Minibinder design against a Dielma fastidiosa TetR/AcrR family regulator

The target was a TetR/AcrR family transcriptional regulator from Dielma fastidiosa.

Target sequence: MKTKKEILKTARKLFNEYGYANTSMRDISNALNMTVGNLTYHFKKKHDIFFALMNEIELAEPQALAVSLLDFHKLIAELLEGMVKNRFFFSDFKLFATIEGSVSPLVKNEKFLRLAVKQLSNLQTEGFFNDFNESRMISTMRICLLAHLAWISDNPDSNDQKNFLFDHWQLLMPYFTEKGWQCYQQEIEPLLR

Starting minibinder: GSSSESEAKIFGAAPAFAFYFALFFGPRADNSNSSSEDREDVREFLEMVREYKRQLRELFESD

The predicted pose of the binder on its target:
């Protein structure tokens, strides 16, 4: 358990810095001051390490529905932080380009956007938005999807994160109720300065 | 040049992002009050995750 966690942590750092394709099992073992044999006892192949890192993403605690604008802000901030932490997963584009056709229905059908729509719908039920129908929610999330892809592709830093979060709120502002606007000014705007 | 590389990075990352986005916002098995529609959504989500992993493994093993 402890040794596998140390291997995964080190491998993630190397994959993030150099890319999955440019990191070898020897690079990982050397960084850990262990033999390649000891490393392969835990993970036979490099891609077994990749899948173990994916499993850590899958096992992350599920996100509750946001009941305040602050909850939603934290949710998006956590999403962005996770993308940076697992940058290798997004940045080795040659690996993922070859499977574009196989997951293309997932992206084209936009069914996954409805998962985020539940967040916005709940915020409207809580009184923060008005006149924000499902069609507009889906369109807003589609724009955000494209923005996320561009954002992670440019190796973002902390200032880029604040600007990205600010832009998200700009897209939502037309739908604020008076309660929504007051909460935004009191709880969100100070975090974006 | 750099414009062509940037386009490849964005399009190449789309499946990875869709997978990550779906995991982050996706339904989880801990919902005891789920509707039949919610249970179907969870099943579809898990099937998509399994299929994505299967295709990645085939890609890794073909190289």
């Amino acid at each position: 358990m402890k040794t596998k966690k140390e291997i995964l942590k080190t491998a993630r750092k190397l994959f993030n810095e150099y890319g999955y394709a440019n990191t070898s099992m020897r690079d990982i073992s050397n960084a850990l001051n262990m033999t390649v044999g000891n490393l392969t006892y835990h993970f036979k192949k490099k891609h077994d390490i990749f899948f173990a890192l994916m499993n850590e993403i899958e096992l992350a605690e599920p996100q509750a529905l946001a009941v305040s604008l602050l909850d939603f802000h934290k949710l998006i901030a956590e999403l962005l932080e996770g993308m940076v932490k697992n940058r290798f997963f997004f940045s080795d584009f040659k690996l993922f380009a070859t499977i574009e056709g196989s997951v293309s229905p997932l992206v084209k059908n936009e069914k996954f956007l409805r998962l985020a729509v539940k967040q916005l719908s709940n915020l409207q039920t809580e009184g923060f938005f008005n006149d924000f129908n499902e069609s507009r929610m889906i369109s807003t999330m589609r724009i955000c999807l494209l923005a996320h892809l561009a954002w992670i592709s440019d190796n973002p830093d902390s200032n880029d994160q604040k600007n990205f979060l600010f832009d998200h709120w700009q897209l939502l502002m037309p739908y604020f109720t008076e309660k929504g606007w007051q909460c935004y000014q009191q709880e969100i705007e100070p975090l974006l300065r | 040049g750099s414009s062509s590389e940037s386009e490849a990075k964005i399009f190449g990352a789309a499946p990875a992002f869709a997978f990550y986005f779906a995991l982050f916002f996706g339904p989880r098995a801990d919902n005891s009050n789920s509707s039949s529609e919610d249970r179907e959504d969870v099943r579809e989500f898990l099937e998509m995750v399994r299929e994505y992993k299967r295709q990645l493994r085939e890609l890794f093993e073909s190289d």

All structures and binding effects here were predicted by computation, and none was measured.

The first candidate changed Ala18 to Tyr and Phe19 to Lys in the binder's first helix. Ala18 had rested against target Leu106 and Phe112, and Phe19 against target Met54 and Phe89. Predicted affinity decreased relative to the starting design. No reliable pose emerged, but tyrosine may have crowded the site, or lysine may have put a charge among nonpolar groups.

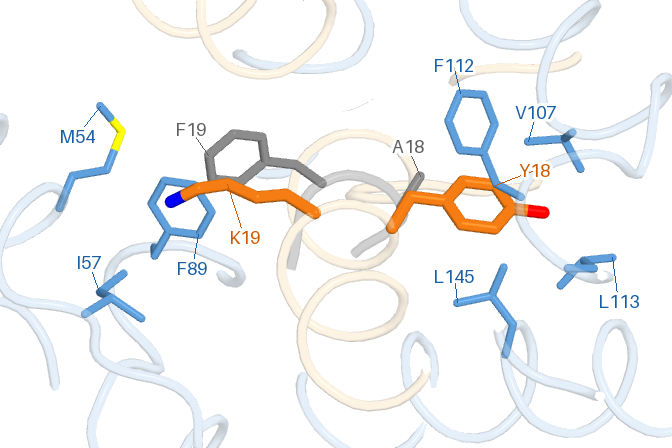
Ala18 to Tyr and Phe19 to Lys near target Met54, Phe89 and Phe112, with old side chains gray, new ones orange and target residues blue. Dashes in these pictures mark polar contacts in a single prediction; the description keeps to bonds found in a majority of the models.

Next, Ala13 to Asn altered a first-helix residue that only grazed target Phe90 and Leu149. Predicted affinity was about unchanged, and the starting sequence remained the working design. The variant's placement was uncertain, so contacts could not explain the result.

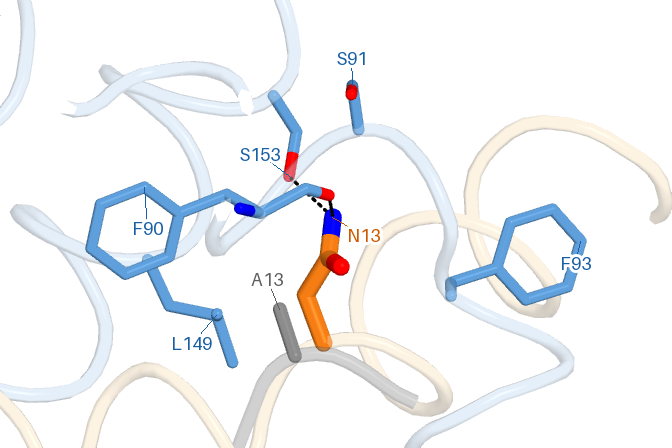
Ala13 to Asn near target Phe90, Phe93 and Leu149.

Ala16 to Val was paired with Phe60 to Val. Ala16, in the first helix, had touched target Phe89 and Phe96, while Phe60, in the second, lay among target Tyr20, His47, Phe50, Phe51 and Leu95. The pair underperformed in silico and gave no dependable pose. Valine is less suited to helices than alanine and too short to replace a ring in an aromatic cluster, so either mutation could have been responsible.

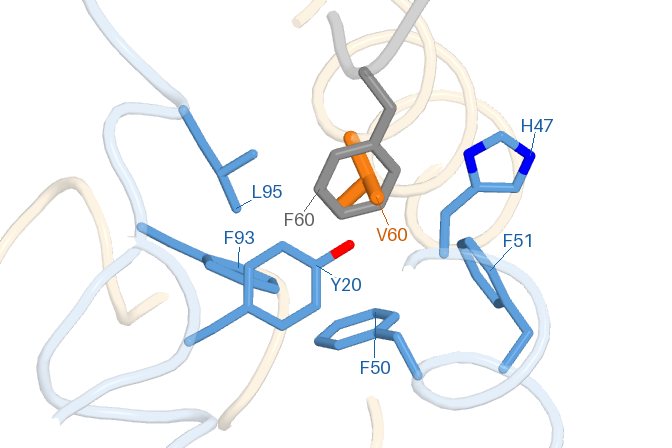
Phe60 to Val beside target Tyr20, His47, Phe50 and Phe51.

Another candidate combined Lys9 to Ile with Phe19 to Ile, both in the first helix. Lys9 had leaned on target Phe93, and Phe19 on target Met54 and Phe89. The result was a predicted gain, and this became the working design. The binder shifted: Ile9 met target Tyr20 and Ala21, Ile19 met target Met54, Ile57 and Glu58, and binder Glu5 formed a salt bridge with target Lys46. The compact nonpolar side chains may have allowed better seating, though their contributions could not be separated.

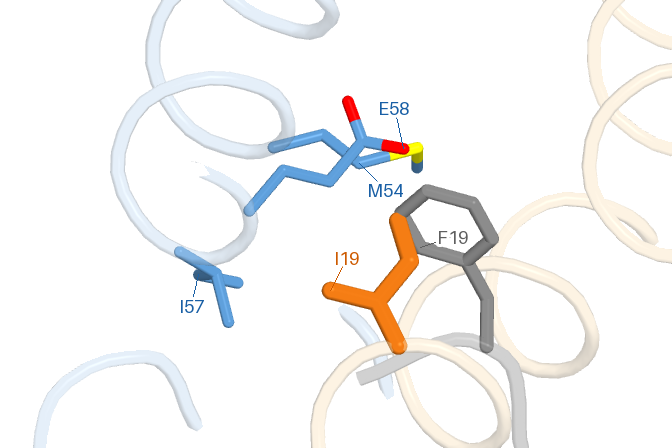
Phe19 to Ile beside target Met54, Ile57 and Glu58, with the old binder laid onto the new pose.

Phe11 to Tyr and Phe25 to Trp enlarged two rings on the first helix. Phe11 had contacted target Phe96, and Phe25 was surrounded by target Leu75, Ile76, Leu79, Leu115 and Ala116. Predicted affinity fell sharply. Without a trustworthy pose the cause was unclear, but tryptophan may have overfilled that hydrophobic pocket.

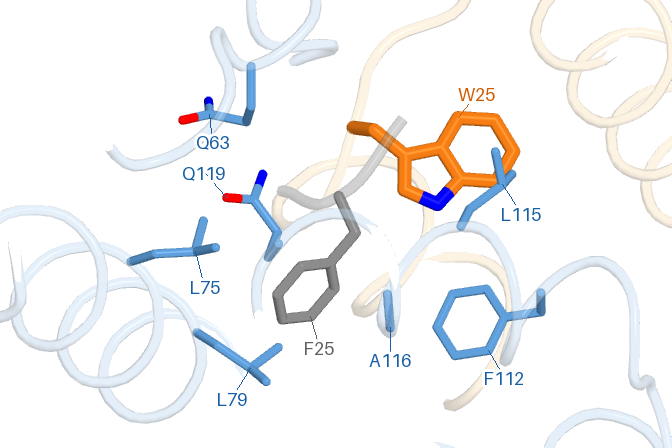
Phe25 to Trp among target Leu75, Leu79, Leu115 and Ala116.

Ile9 to Val was tried with Val42 to Ile. Ile9 had sat against target Tyr20 and Ala21, and Val42, in the second helix, had just reached target Leu115. The predicted effect was negative, and the pose was unresolved. Shortening residue 9 may have loosened its packing, or the extra carbon at 42 may have fitted poorly.

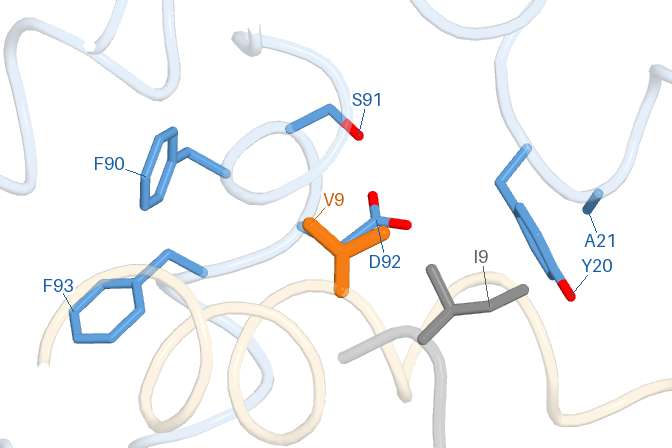
Ile9 to Val near target Tyr20 and Ala21, with the variant laid onto the earlier pose.

Ala22 to Tyr replaced a residue late in the first helix that had only brushed target Leu115. It was predicted to stabilize the complex and was carried forward. Tyr22 lay against target Pro62, while binder Phe21 gained target Leu145 and binder Phe17 lost target Phe112. Aromatic rings pack well on proline, so the tyrosine probably covered surface that alanine could not reach.

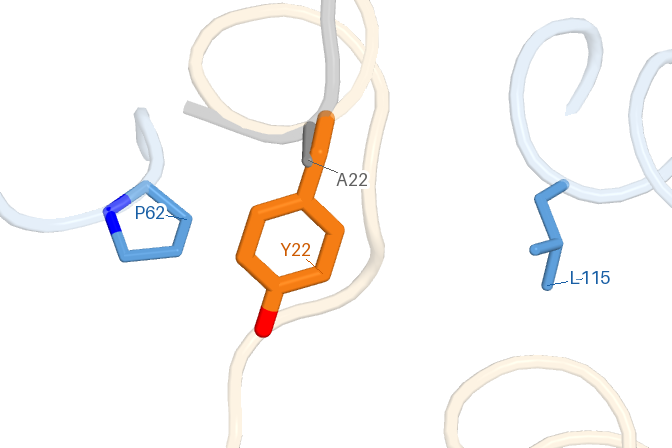
Ala22 to Tyr with target Pro62 and Leu115.

The following candidate carried Pro27 to Lys in the binder's loop and Phe45 to Tyr in its second helix. Pro27 had lightly touched target Pro62 and Leu115, and Phe45 had packed against target Leu106 and Phe112. A large predicted loss followed, with no credible pose. Removing proline may have loosened the loop, or the new hydroxyl may have been buried without a partner.

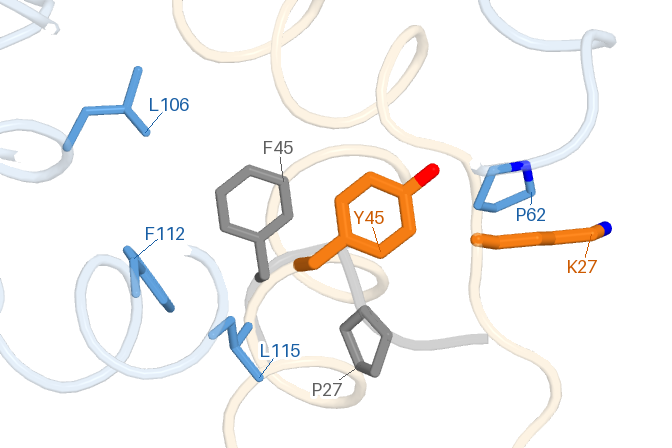
Pro27 to Lys and Phe45 to Tyr near target Pro62, Leu106, Phe112 and Leu115, with the variant laid onto the earlier pose.

Gly26 to Ala and Asn31 to Asp both lay in the loop. Gly26 had skimmed target Pro62 and Gln63, and Asn31 had no consistent target contact. Predicted affinity increased greatly, and both mutations entered the working design. Ala26 made no lasting contact, while Asp31 touched target Leu65. Binder Phe21, Leu23 and Pro27 gained target Leu106, Ile57 and Lys118, respectively, though other contacts were lost. These changes hardly explained so large an effect; one possibility is that the pair steadied the loop, since alanine is less flexible than glycine.

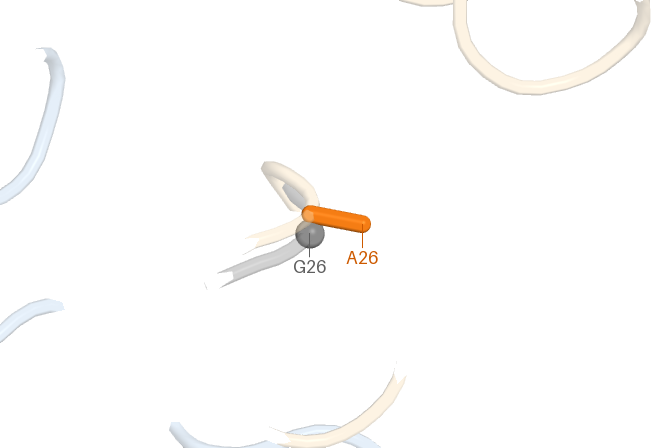
Gly26 to Ala, with no target residue close enough to be drawn.

Glu5 to Met and Phe60 to Ala changed opposite ends of the binder chain. Glu5 had touched target Tyr20 and paired with target Lys46, while Phe60 had contacted target Tyr20, His47, Phe50 and Phe51. This candidate underperformed badly in silico. Met5 kept target Tyr20 but could not form the salt bridge, and Ala60 retained only target His47. Losing the charge pair, the aromatic packing or both was the likely cause.

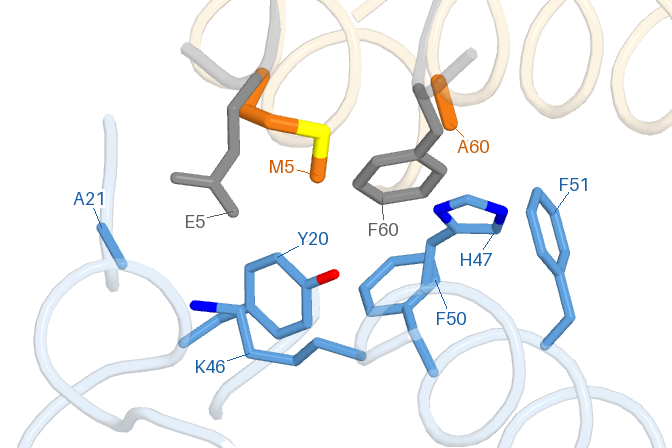
Phe60 to Ala and Glu5 to Met beside target Tyr20, Lys46, His47, Phe50 and Phe51.

Binder Tyr20 to Arg was tested alone. This first-helix tyrosine had nestled among target Ile57, Leu79, Gly82, Met83 and Phe90, hydrogen bonding to Asn86 and the Gly82 backbone. The mutation was predicted to destabilize the complex severely, and no pose could be trusted. Arginine can donate hydrogen bonds, but its charge and flexibility probably suited this largely nonpolar pocket poorly.

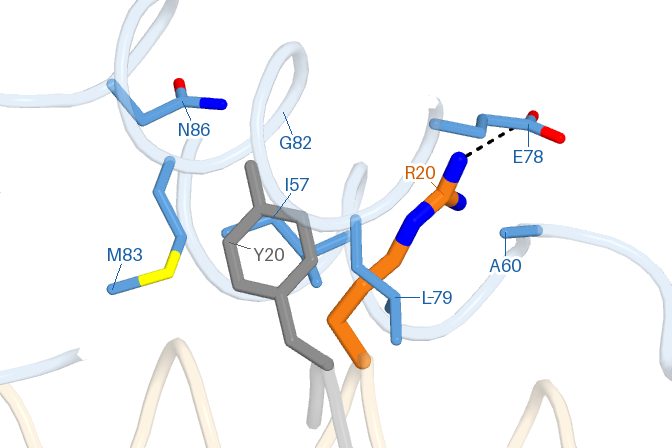
Binder Tyr20 to Arg among target Ile57, Leu79, Gly82, Met83 and Asn86.

Leu23 to Phe came with Glu44 to Ile. Leu23, in the first helix, had touched target Ile57 and Ala60 and shared a backbone hydrogen bond with target Gln63; Glu44, in the second, had formed a salt bridge with target Lys111. The predicted effect was strongly negative. Phe23 kept Ala60 and the hydrogen bond but traded Ile57 for target Glu61, and Ile44 scarcely reached Lys111. The ring may have been too bulky to sit where leucine had, and the lost charge pair may also have mattered.

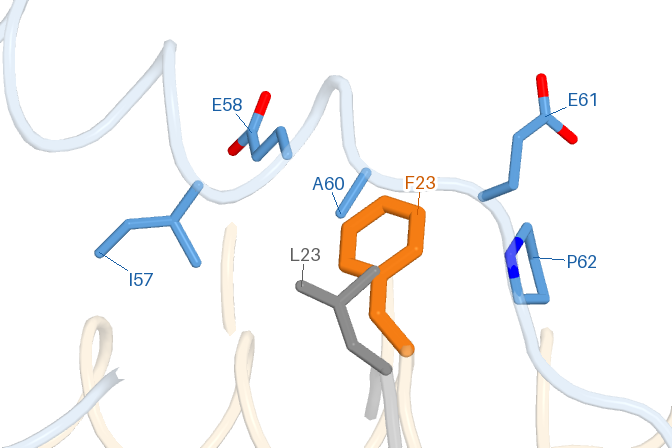
Leu23 to Phe beside target Ile57, Ala60 and Glu61.

Asn33 to Tyr in the loop was combined with Glu61 to Tyr in the second helix. Asn33 had contacted target Leu65 and Lys118, with hydrogen bonds to the latter, and Glu61 had grazed target His47. Predicted affinity dropped steeply. Tyr33 kept Leu65 but hydrogen bonded to target Asn122 instead of Lys118, and Tyr61 hydrogen bonded to His47. Binder Glu5 lost its salt bridge. The new interactions apparently did not make up for those displaced.

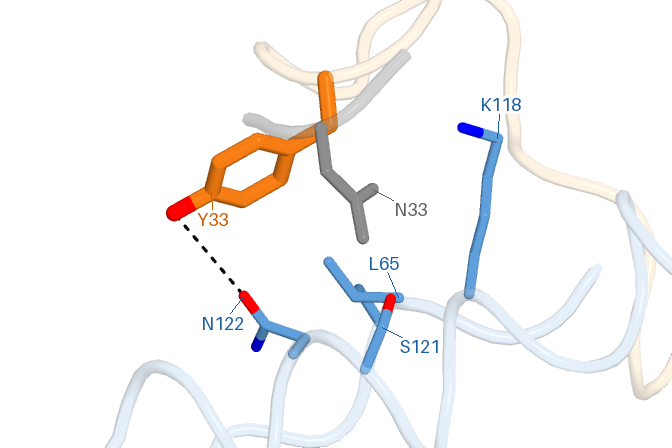
Asn33 to Tyr near target Leu65, Lys118 and Asn122.

Ala13 to Tyr was paired with Asn33 to His. Ala13 by then rested on target Phe90 and Phe93, and Asn33 held the loop against target Leu65 and Lys118. The outcome was a predicted loss. Tyr13 reached widely, touching target Phe90, Phe96, Val103 and Leu149, but His33 lost the Lys118 hydrogen bonds, and binder Glu5 again parted from target Lys46. Both replacements of Asn33 thus suggested that its hydrogen bonds mattered, although neither was tested alone.

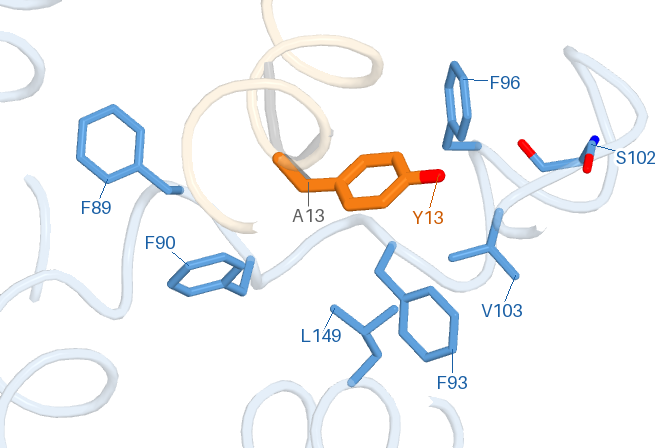
Ala13 to Tyr among target Phe90, Phe93, Phe96, Val103 and Leu149.

Phe24 to Ile changed a first-helix residue that had spanned target Gln63, Leu75, Glu78 and Leu79. Predicted affinity decreased. Ile24 kept the leucines and gained a backbone hydrogen bond to target Gln119, but no longer reached Gln63 or Glu78. The smaller, branched side chain probably filled the site less well than the ring.

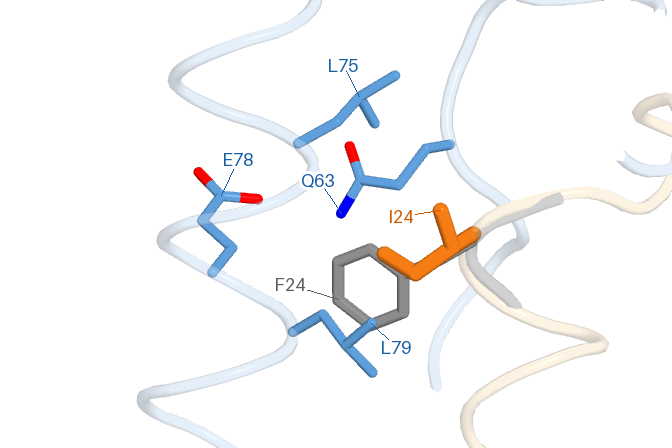
Phe24 to Ile beside target Gln63, Leu75, Glu78 and Leu79.

The best design was therefore the working design carrying Lys9 to Ile, Phe19 to Ile, Ala22 to Tyr, Gly26 to Ala and Asn31 to Asp. It far outperformed the start in silico, and its interface was predicted with confidence.

Final sequence: GSSSESEAIIFGAAPAFAIYFYLFFAPRADDSNSSSEDREDVREFLEMVREYKRQLRELFESD

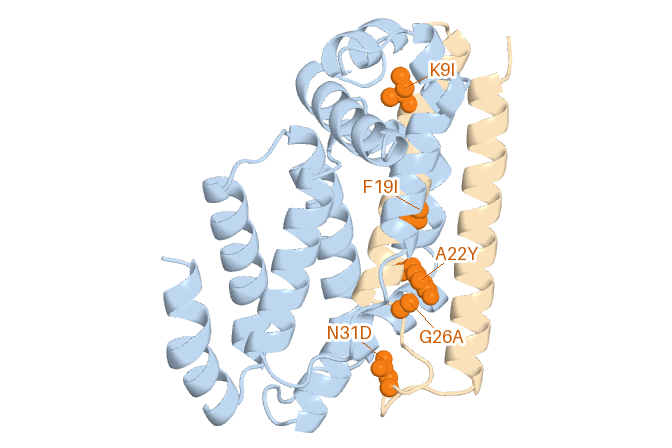
The final complex, with the target pale blue, the binder pale orange and side chains that differ from the start as orange spheres.

Overall, the predictions favored a binder whose first helix laid aromatic side chains into the target's hydrophobic surface. Single mutations supported binder Tyr20 in the pocket by target Gly82 and Asn86, Phe24 over target Leu75 and Leu79, and Tyr22 against target Pro62. Binder Phe17 and Phe21 also packed extensively but were never varied. Paired mutations pointed less directly to aliphatic residues at binder positions 9, 19 and 23, phenylalanine at 25, 45 and 60, and a loop with Ala26, Pro27, Asp31 and Asn33. At the edges, the favored designs had binder Glu5 and Glu44 facing target Lys46 and Lys111. The predictions argued against putting charge in nonpolar pockets, enlarging or shrinking well-packed rings, and giving up salt bridges or loop hydrogen bonds for added bulk.